Mutating a nanobody against YciH

The target is the stress response translation initiation inhibitor YciH from Planctomycetota.

Target sequence: MGNDDWRKLLCPKCHQLKKTCSCKSEPAAPNKSSVVRVGRETKGRRGKGVTIVSDLPLNEGGLAELATTLKSRLGTGGTVKDGRIEIQGDHRDRIVQELEGLGYRVKRAGG

Starting nanobody, numbered sequentially along the chain: EVQLVESGGGVVQPGGSLRLSCVASRISVSIYAIAWYRQTPGNQRDWLATIYVNDVTRYADSVKGRFTVSRDNAKNTVYLQMNSLRPEDTALYYCRDRMYGYWGQGTLVTVSS

Predicted complex (target, then binder):
């Protein structure tokens, strides 16, 4: 059923600000899964370097998919190399938040 | 583009059961957290349940013990099993991935005699 009335009412304000009040009703969940690591590399680089995500319990396809999602959400470049996701710039805080939202326990490098 | 499509809604009597499906495309349900919400006219969407990458589940108090979320990775589908339905469970039900946050059109559940 198309819910045109529901769509009109959905959101004067909460949808979608994401702006949404309903997004805020979700609890953060600590988890018992594998610990993933988020760090930063600046070796030989100017500026912000790259954010490195490692120890993800994903095969190559899963790593590629998650990397694509992170690049899209952050509006930046990145790649998968040697079982790690590399994201251009310093996005450690955002990436930790996103990974914790998926259910991972996250350890920061240098932290 | 990423899509989540809800189905399985319908009309059921109080005390009855329904199973809702959330079929994903362009993302793998196995690597994201997927949540269920519901909404009635004039109200915000209420969170109901989430399944996380480690298969841990969380439930809102209003549905705990009556609703169960599960995942079938081979079908790229997340389910919401709803038991002991009550008239106040009447709503438009949505699934949503936690990473992208897209909403679909929803599936309507009506609990009425």
């Amino acid at each position: 059923m198309g819910n045109d009335d529901w769509r009109k009412l959905l959101c004067p304000k909460c949808h979608q600000l994401k702006k949404t009040c309903s997004c805020k009703s979700e609890p953060a969940a600590p988890n018992k899964s594998s610990v993933v690591r988020v760090g930063r590399e600046t070796k030989g680089r100017r500026g912000k370097g790259v954010t490195i995500v490692s120890d993800l319990p994903l095969n190559e396809g899963g790593l590629a998919e998650l990397a694509t999602t992170l690049k899209s959400r952050l509006g930046t470049g990145g790649t998968v190399k040697d079982g790690r996701i590399e994201i251009q710039g310093d996005h450690r805080d955002r990436i930790v938040q996103e990974l914790e939202g998926l259910g991972y326990r996250v350890k920061r490098a240098g932290g | 583009e990423v899509q989540l499509v809800e189905s399985g809604g319908g009309v059921v009597q109080p005390g009855g059961s329904l199973r809702l499906s959330c079929v994903a495309s362009r993302i793998s349900v196995s690597i994201y957290a997927i949540a269920w919400y519901r909404q009635t006219p004039g109200n915000q969407r209420d969170w109901l349940a989430t399944i996380y990458v480690n298969d841990v589940t969380r439930y809102a108090d209003s549905v705990k013990g009556r609703f169960t979320v599960s995942r079938d990775n081979a079908k790229n589908t997340v389910y919401l099993q709803m038991n002991s339905l009550r008239p106040e469970d009447t709503a438009l039900y949505y699934c949503r991935d936690r990473m992208y946050g897209y909403w679909g059109q929803g599936t309507l559940v009506t609990v009425s005699s």

All structures here are computed models, and the binding outcomes are predictions drawn from them, not measurements.

The first variant, V53F in CDR2, was predicted to weaken binding. The binder's Val53 lay against the target's Leu102, Gly103 and Tyr104 and formed a backbone-to-backbone hydrogen bond with Leu102. Phenylalanine reached the target's Ser33 and Pro57 but lost Leu102, hydrogen bond included, suggesting that the ring held the two backbones apart. The starting design remained the baseline.

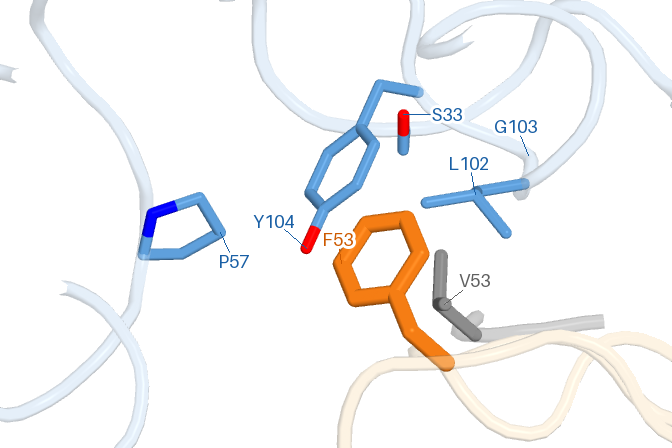
V53F near the target's Ser33, Pro57, Leu102 and Tyr104, with the old side chain gray, the new one orange and target residues blue. Throughout, dashed lines are the polar contacts of just the one model drawn; some don't hold up in repeat predictions, and the text doesn't count them.

With Y52R, also in CDR2, predicted affinity decreased sharply. The binder's Tyr52 had rested on the target's Ala29, Leu102 and Gly103, a largely nonpolar patch that probably suits a flat ring better than a flexible, charged chain. The variant could not be placed reliably on the target and was dropped.

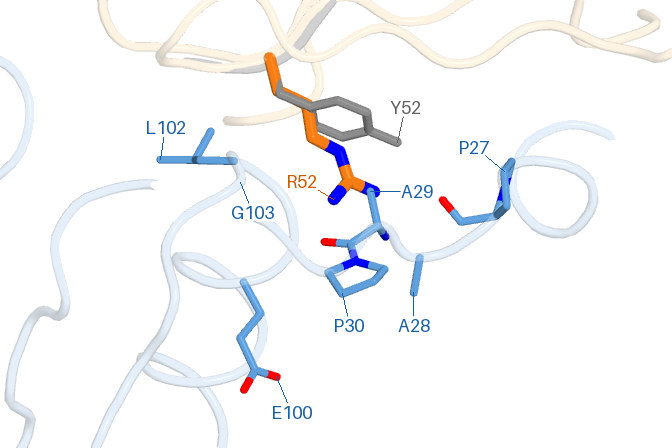
Y52R laid onto the earlier design's pose, near the target's Ala29, Pro30, Leu102 and Gly103.

N54Y+M99Y made the modelled interaction much weaker. Asn54 in CDR2 had only grazed the target's Ser33, whereas Met99 in CDR3 nestled among the target's helical residues Thr69, Arg73, Glu98 and Leu102. A rigid ring may fit poorly there, but no dependable complex emerged, and neither mutation can be blamed individually. Both were discarded.

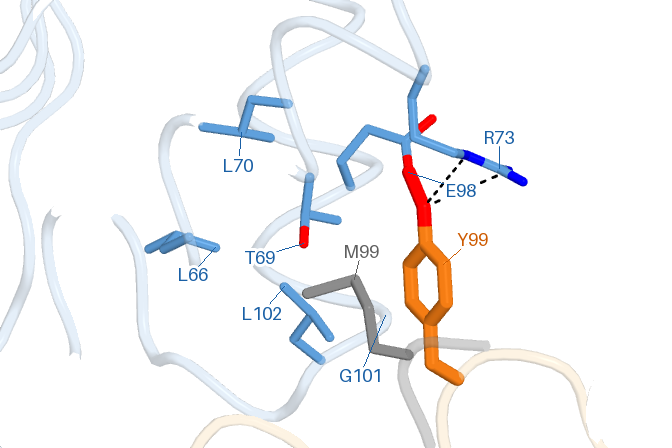
M99Y among the target's Leu66, Thr69, Arg73, Glu98 and Leu102.

Predicted affinity increased with Y32R+A35G, both in CDR1. The binder's Tyr32 had hydrogen-bonded to the target's Glu65 and Thr69. Arginine kept the bond to Thr69 and formed a salt bridge with Glu65, while giving up the ring's contact with the target's Leu102. Gly35 lost alanine's faint contact with the target's Glu26. The charge pairing is a plausible source of the gain, though this variant alone could not separate the mutations. The pair became the new baseline.

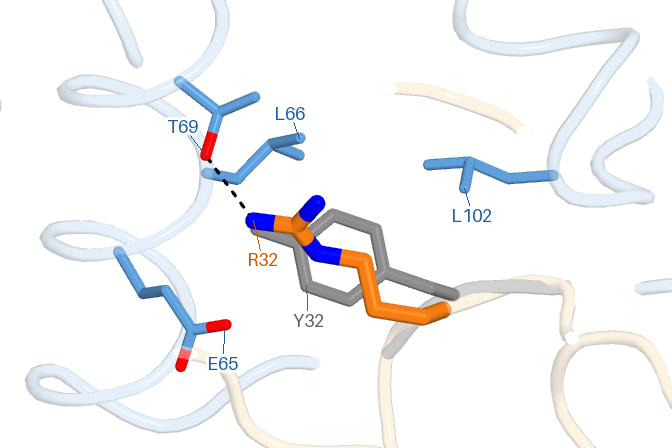
Y32R beside the target's Glu65, Leu66, Thr69 and Leu102.

S28N in CDR1 left predicted affinity essentially unchanged. The binder's Ser28 had hydrogen-bonded to the target's Glu65 through both its backbone and its hydroxyl. Asparagine retained only the backbone bond, so the side-chain bond seemed dispensable. The baseline kept its serine.

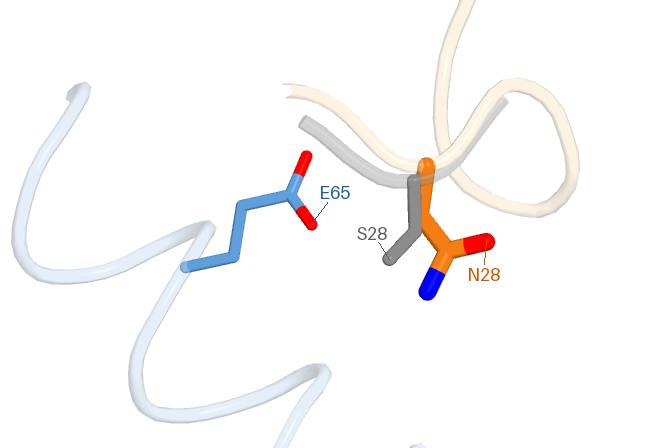
S28N next to the target's Glu65.

At the same position, S28T was predicted to strengthen binding. Threonine preserved serine's backbone and side-chain hydrogen bonds to the target's Glu65, so the contacts do not explain the gain. Its branched side chain may help steady the loop. Thr28 joined the baseline.

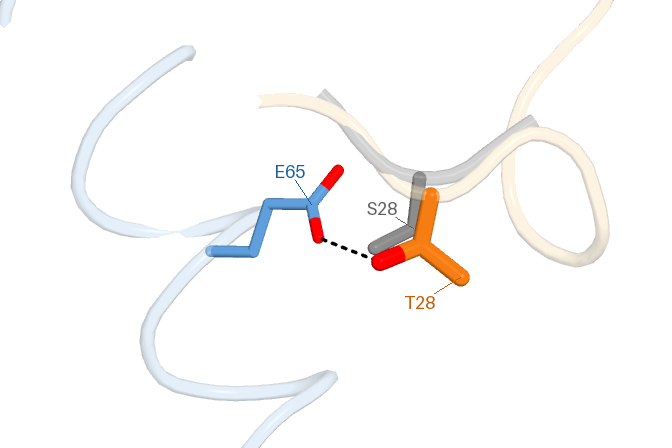
S28T next to the target's Glu65.

V53W brought a large decrease in predicted affinity and was set aside. Valine's close fit against the target's Leu102, Gly103 and Tyr104 gave way to a complex too uncertain to interpret. Tryptophan is bulkier still than phenylalanine, and the two results together suggest that this position has little room for a ring.

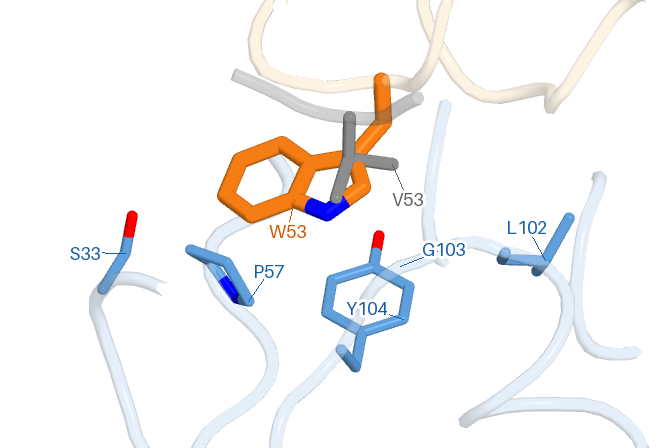
V53W near the target's Ser33, Pro57, Leu102, Gly103 and Tyr104.

The modelled interaction got stronger with N54Q. The binder's Asn54 had only brushed the target's loop residues Ser33 and Ser34. Glutamine settled against Ser33 and hydrogen-bonded to both the backbone and the side chain of Ser34. Its extra methylene probably brought the same amide group within reach of these partners. Gln54 was carried forward.

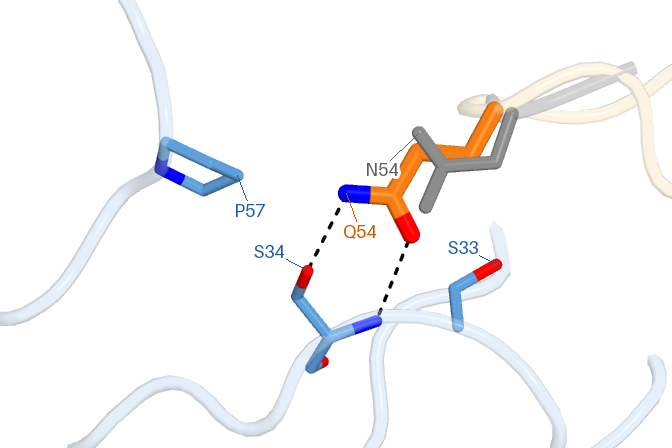
N54Q beside the target's Ser33, Ser34 and Pro57.

A33M in CDR1 was predicted to weaken binding greatly. The binder's Ala33 sat directly against the target's Leu102, and with methionine the model found no convincing arrangement. Where a methyl group already touches the target, a longer chain may push the surfaces apart, even if it is hydrophobic. Alanine stayed.

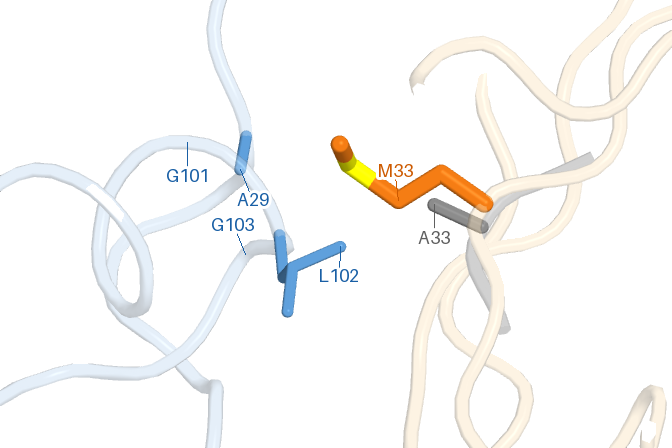
A33M near the target's Ala29, Gly101, Leu102 and Gly103.

Reversing an earlier mutation with G35A made no appreciable difference to predicted affinity. The binder's Gly35 had no consistent contact with the target, and alanine restored only a light touch on the target's Glu26. This points to Y32R as the likely source of the earlier paired gain. The baseline retained glycine.

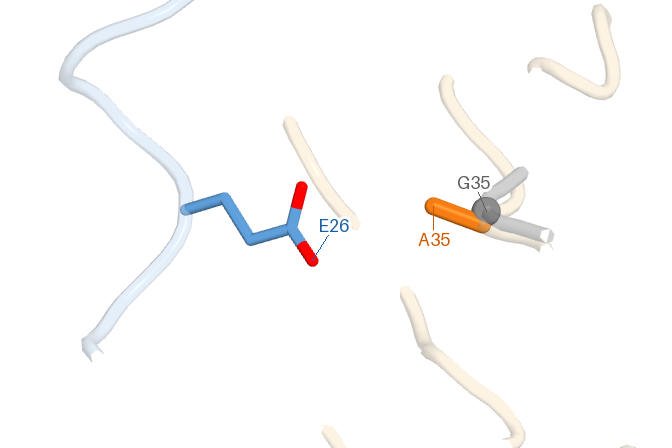
G35A near the target's Glu26.

Predicted affinity decreased with M99I. The binder's Met99 lay against the target's Leu66, Thr69, Arg73 and Leu102, and its backbone hydrogen-bonded to Arg73. Isoleucine lost all of these and touched the target's Glu98 and Gly101 instead. Both side chains are hydrophobic, so methionine's length and flexibility probably made the difference, and it was kept.

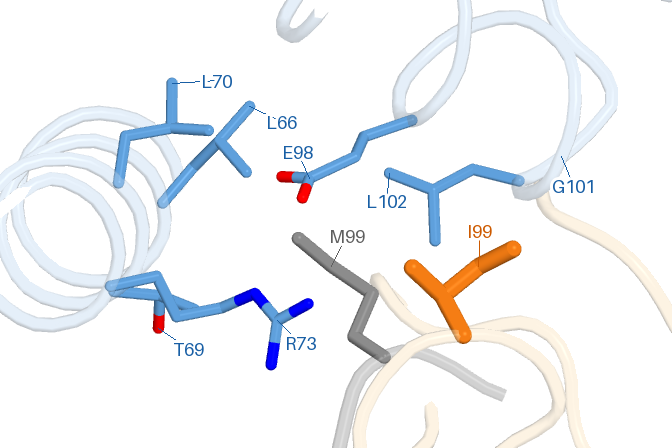
M99I among the target's Leu66, Thr69, Arg73, Glu98, Gly101 and Leu102.

R32N made the modelled interaction weaker. The binder's Arg32 had supplied a salt bridge to the target's Glu65 and a hydrogen bond to its Thr69, whereas asparagine merely skimmed the target's Leu102. A short, neutral side chain apparently could not replace arginine's reach and charge, despite being polar. Arg32 remained.

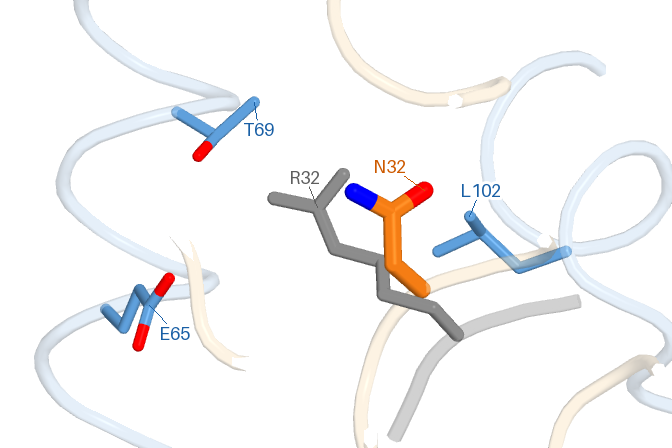
R32N near the target's Glu65, Thr69 and Leu102.

With Q54D, predicted affinity decreased steeply. Aspartate kept glutamine's contact with the target's Ser33 and its bond to the Ser34 backbone, but lost the bond to the Ser34 side chain. Farther away, the binder's Thr28 lost its backbone bond to the target's Glu65, and the binder's Arg32 lost its salt bridge and hydrogen bond. The shorter, negatively charged residue may have shifted the whole binder, which would account for so large an effect. The baseline kept glutamine.

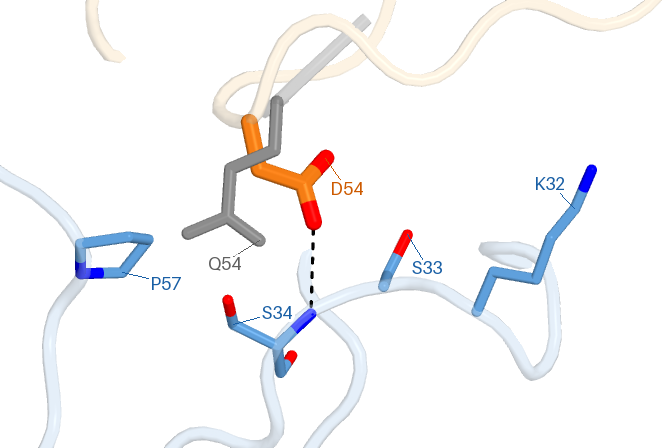
Q54D beside the target's Lys32, Ser33, Ser34 and Pro57.

I31D+Y52R was predicted to weaken binding severely and yielded no trustworthy complex. Ile31 in CDR1 had leaned on the target's Leu58, Gly62 and Glu65, while the binder's Tyr52 covered Ala29, Pro30, Leu102 and Gly103. Aspartate could be repelled by Glu65, but Y52R had already been very damaging alone, so the effect of I31D is unknown. Neither was adopted.

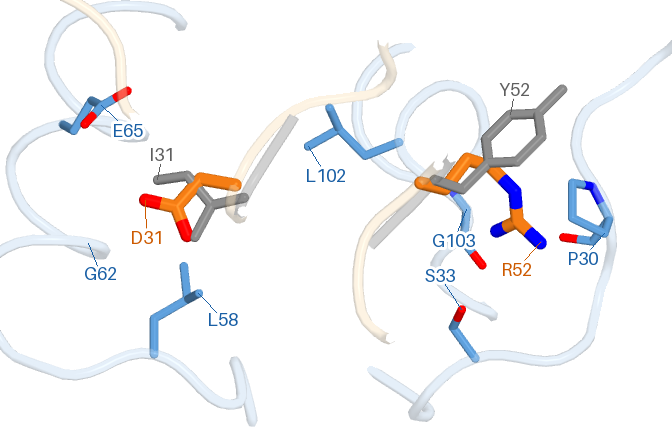
I31D+Y52R laid onto the earlier design's pose, near the target's Pro30, Leu58, Gly62, Glu65 and Leu102.

R32L decreased predicted affinity and was also left behind. Like asparagine, leucine gave up arginine's bonds to the target's Glu65 and Thr69 for marginal contact with its Leu102. The binder's neighboring Ile31 also moved from the target's Leu58 and Gly62 to Leu66. The polar and nonpolar replacements both fell short, supporting the inference that this position benefits from a long, positively charged side chain.

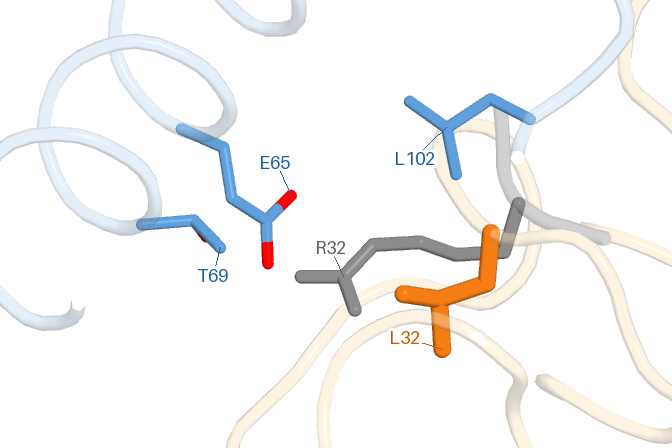
R32L near the target's Glu65, Thr69 and Leu102.

The modelled interaction became far weaker with I31F+V53F, and the binder's placement was uncertain. Rings replaced two branched side chains, Ile31 against the target's Leu58, Gly62 and Glu65, and Val53 against its Leu102, Gly103 and Tyr104. V53F alone had been less harmful on the starting design, so Phe31 may have added crowding, but it was never tested separately. The baseline stood.

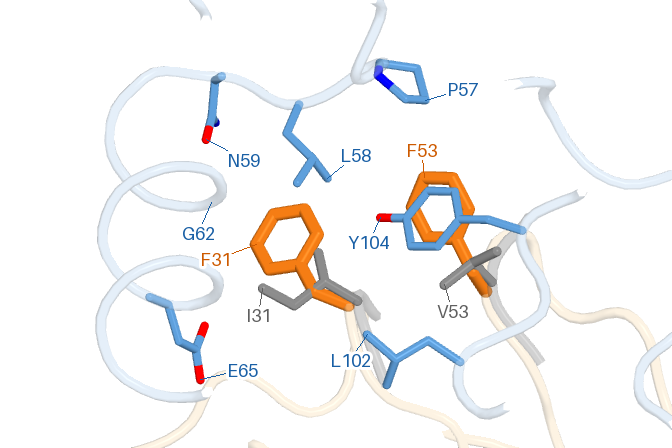
I31F+V53F near the target's Pro57, Leu58, Gly62, Glu65, Leu102 and Tyr104.

The best design overall carried S28T+Y32R+A35G+N54Q. Its predicted affinity was far higher than that of the starting nanobody, and its interface was modelled with confidence.

Final sequence: EVQLVESGGGVVQPGGSLRLSCVASRITVSIRAIGWYRQTPGNQRDWLATIYVQDVTRYADSVKGRFTVSRDNAKNTVYLQMNSLRPEDTALYYCRDRMYGYWGQGTLVTVSS

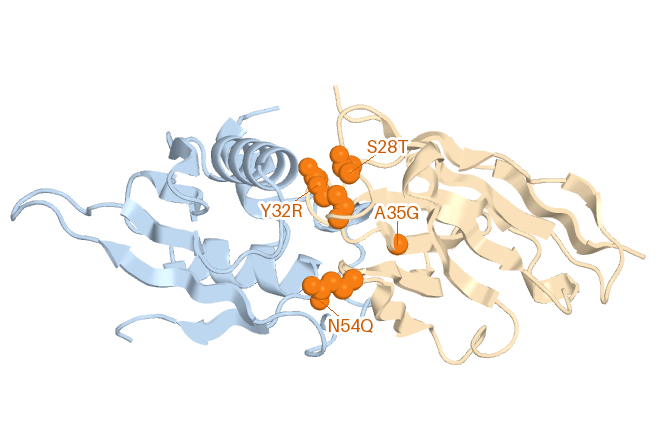
The whole final complex, with the target pale blue, the binder pale orange and side chains that differ from the start as orange spheres.

The predictions favor a binder that meets the target's Glu65 and Thr69 with polar groups from CDR1: a long, positive arginine at position 32 and a threonine at 28. At the target's Ser33 and Ser34, they favor a neutral hydrogen-bonding side chain with enough reach, as glutamine provided at binder position 54.

Around the target's Leu102, the predictions favor a close, mostly nonpolar fit, with a small Ala33, an aromatic Tyr52, a compact Val53 that permits the backbone hydrogen bond, and a flexible Met99 extending to the target's Leu66, Thr69 and Arg73. The binder's Ile31 covers the target's Leu58 and Gly62, though its preferences were not isolated. The binder's Tyr37, Trp47 and Arg98 engage the target's Glu26 and nearby residues but were never varied, and position 35 accepted glycine or alanine.

The changes to avoid, by these predictions, are added bulk at binder positions 33 and 53, arginine at 52, aspartate at 54, isoleucine at 99, and shorter neutral residues in place of Arg32.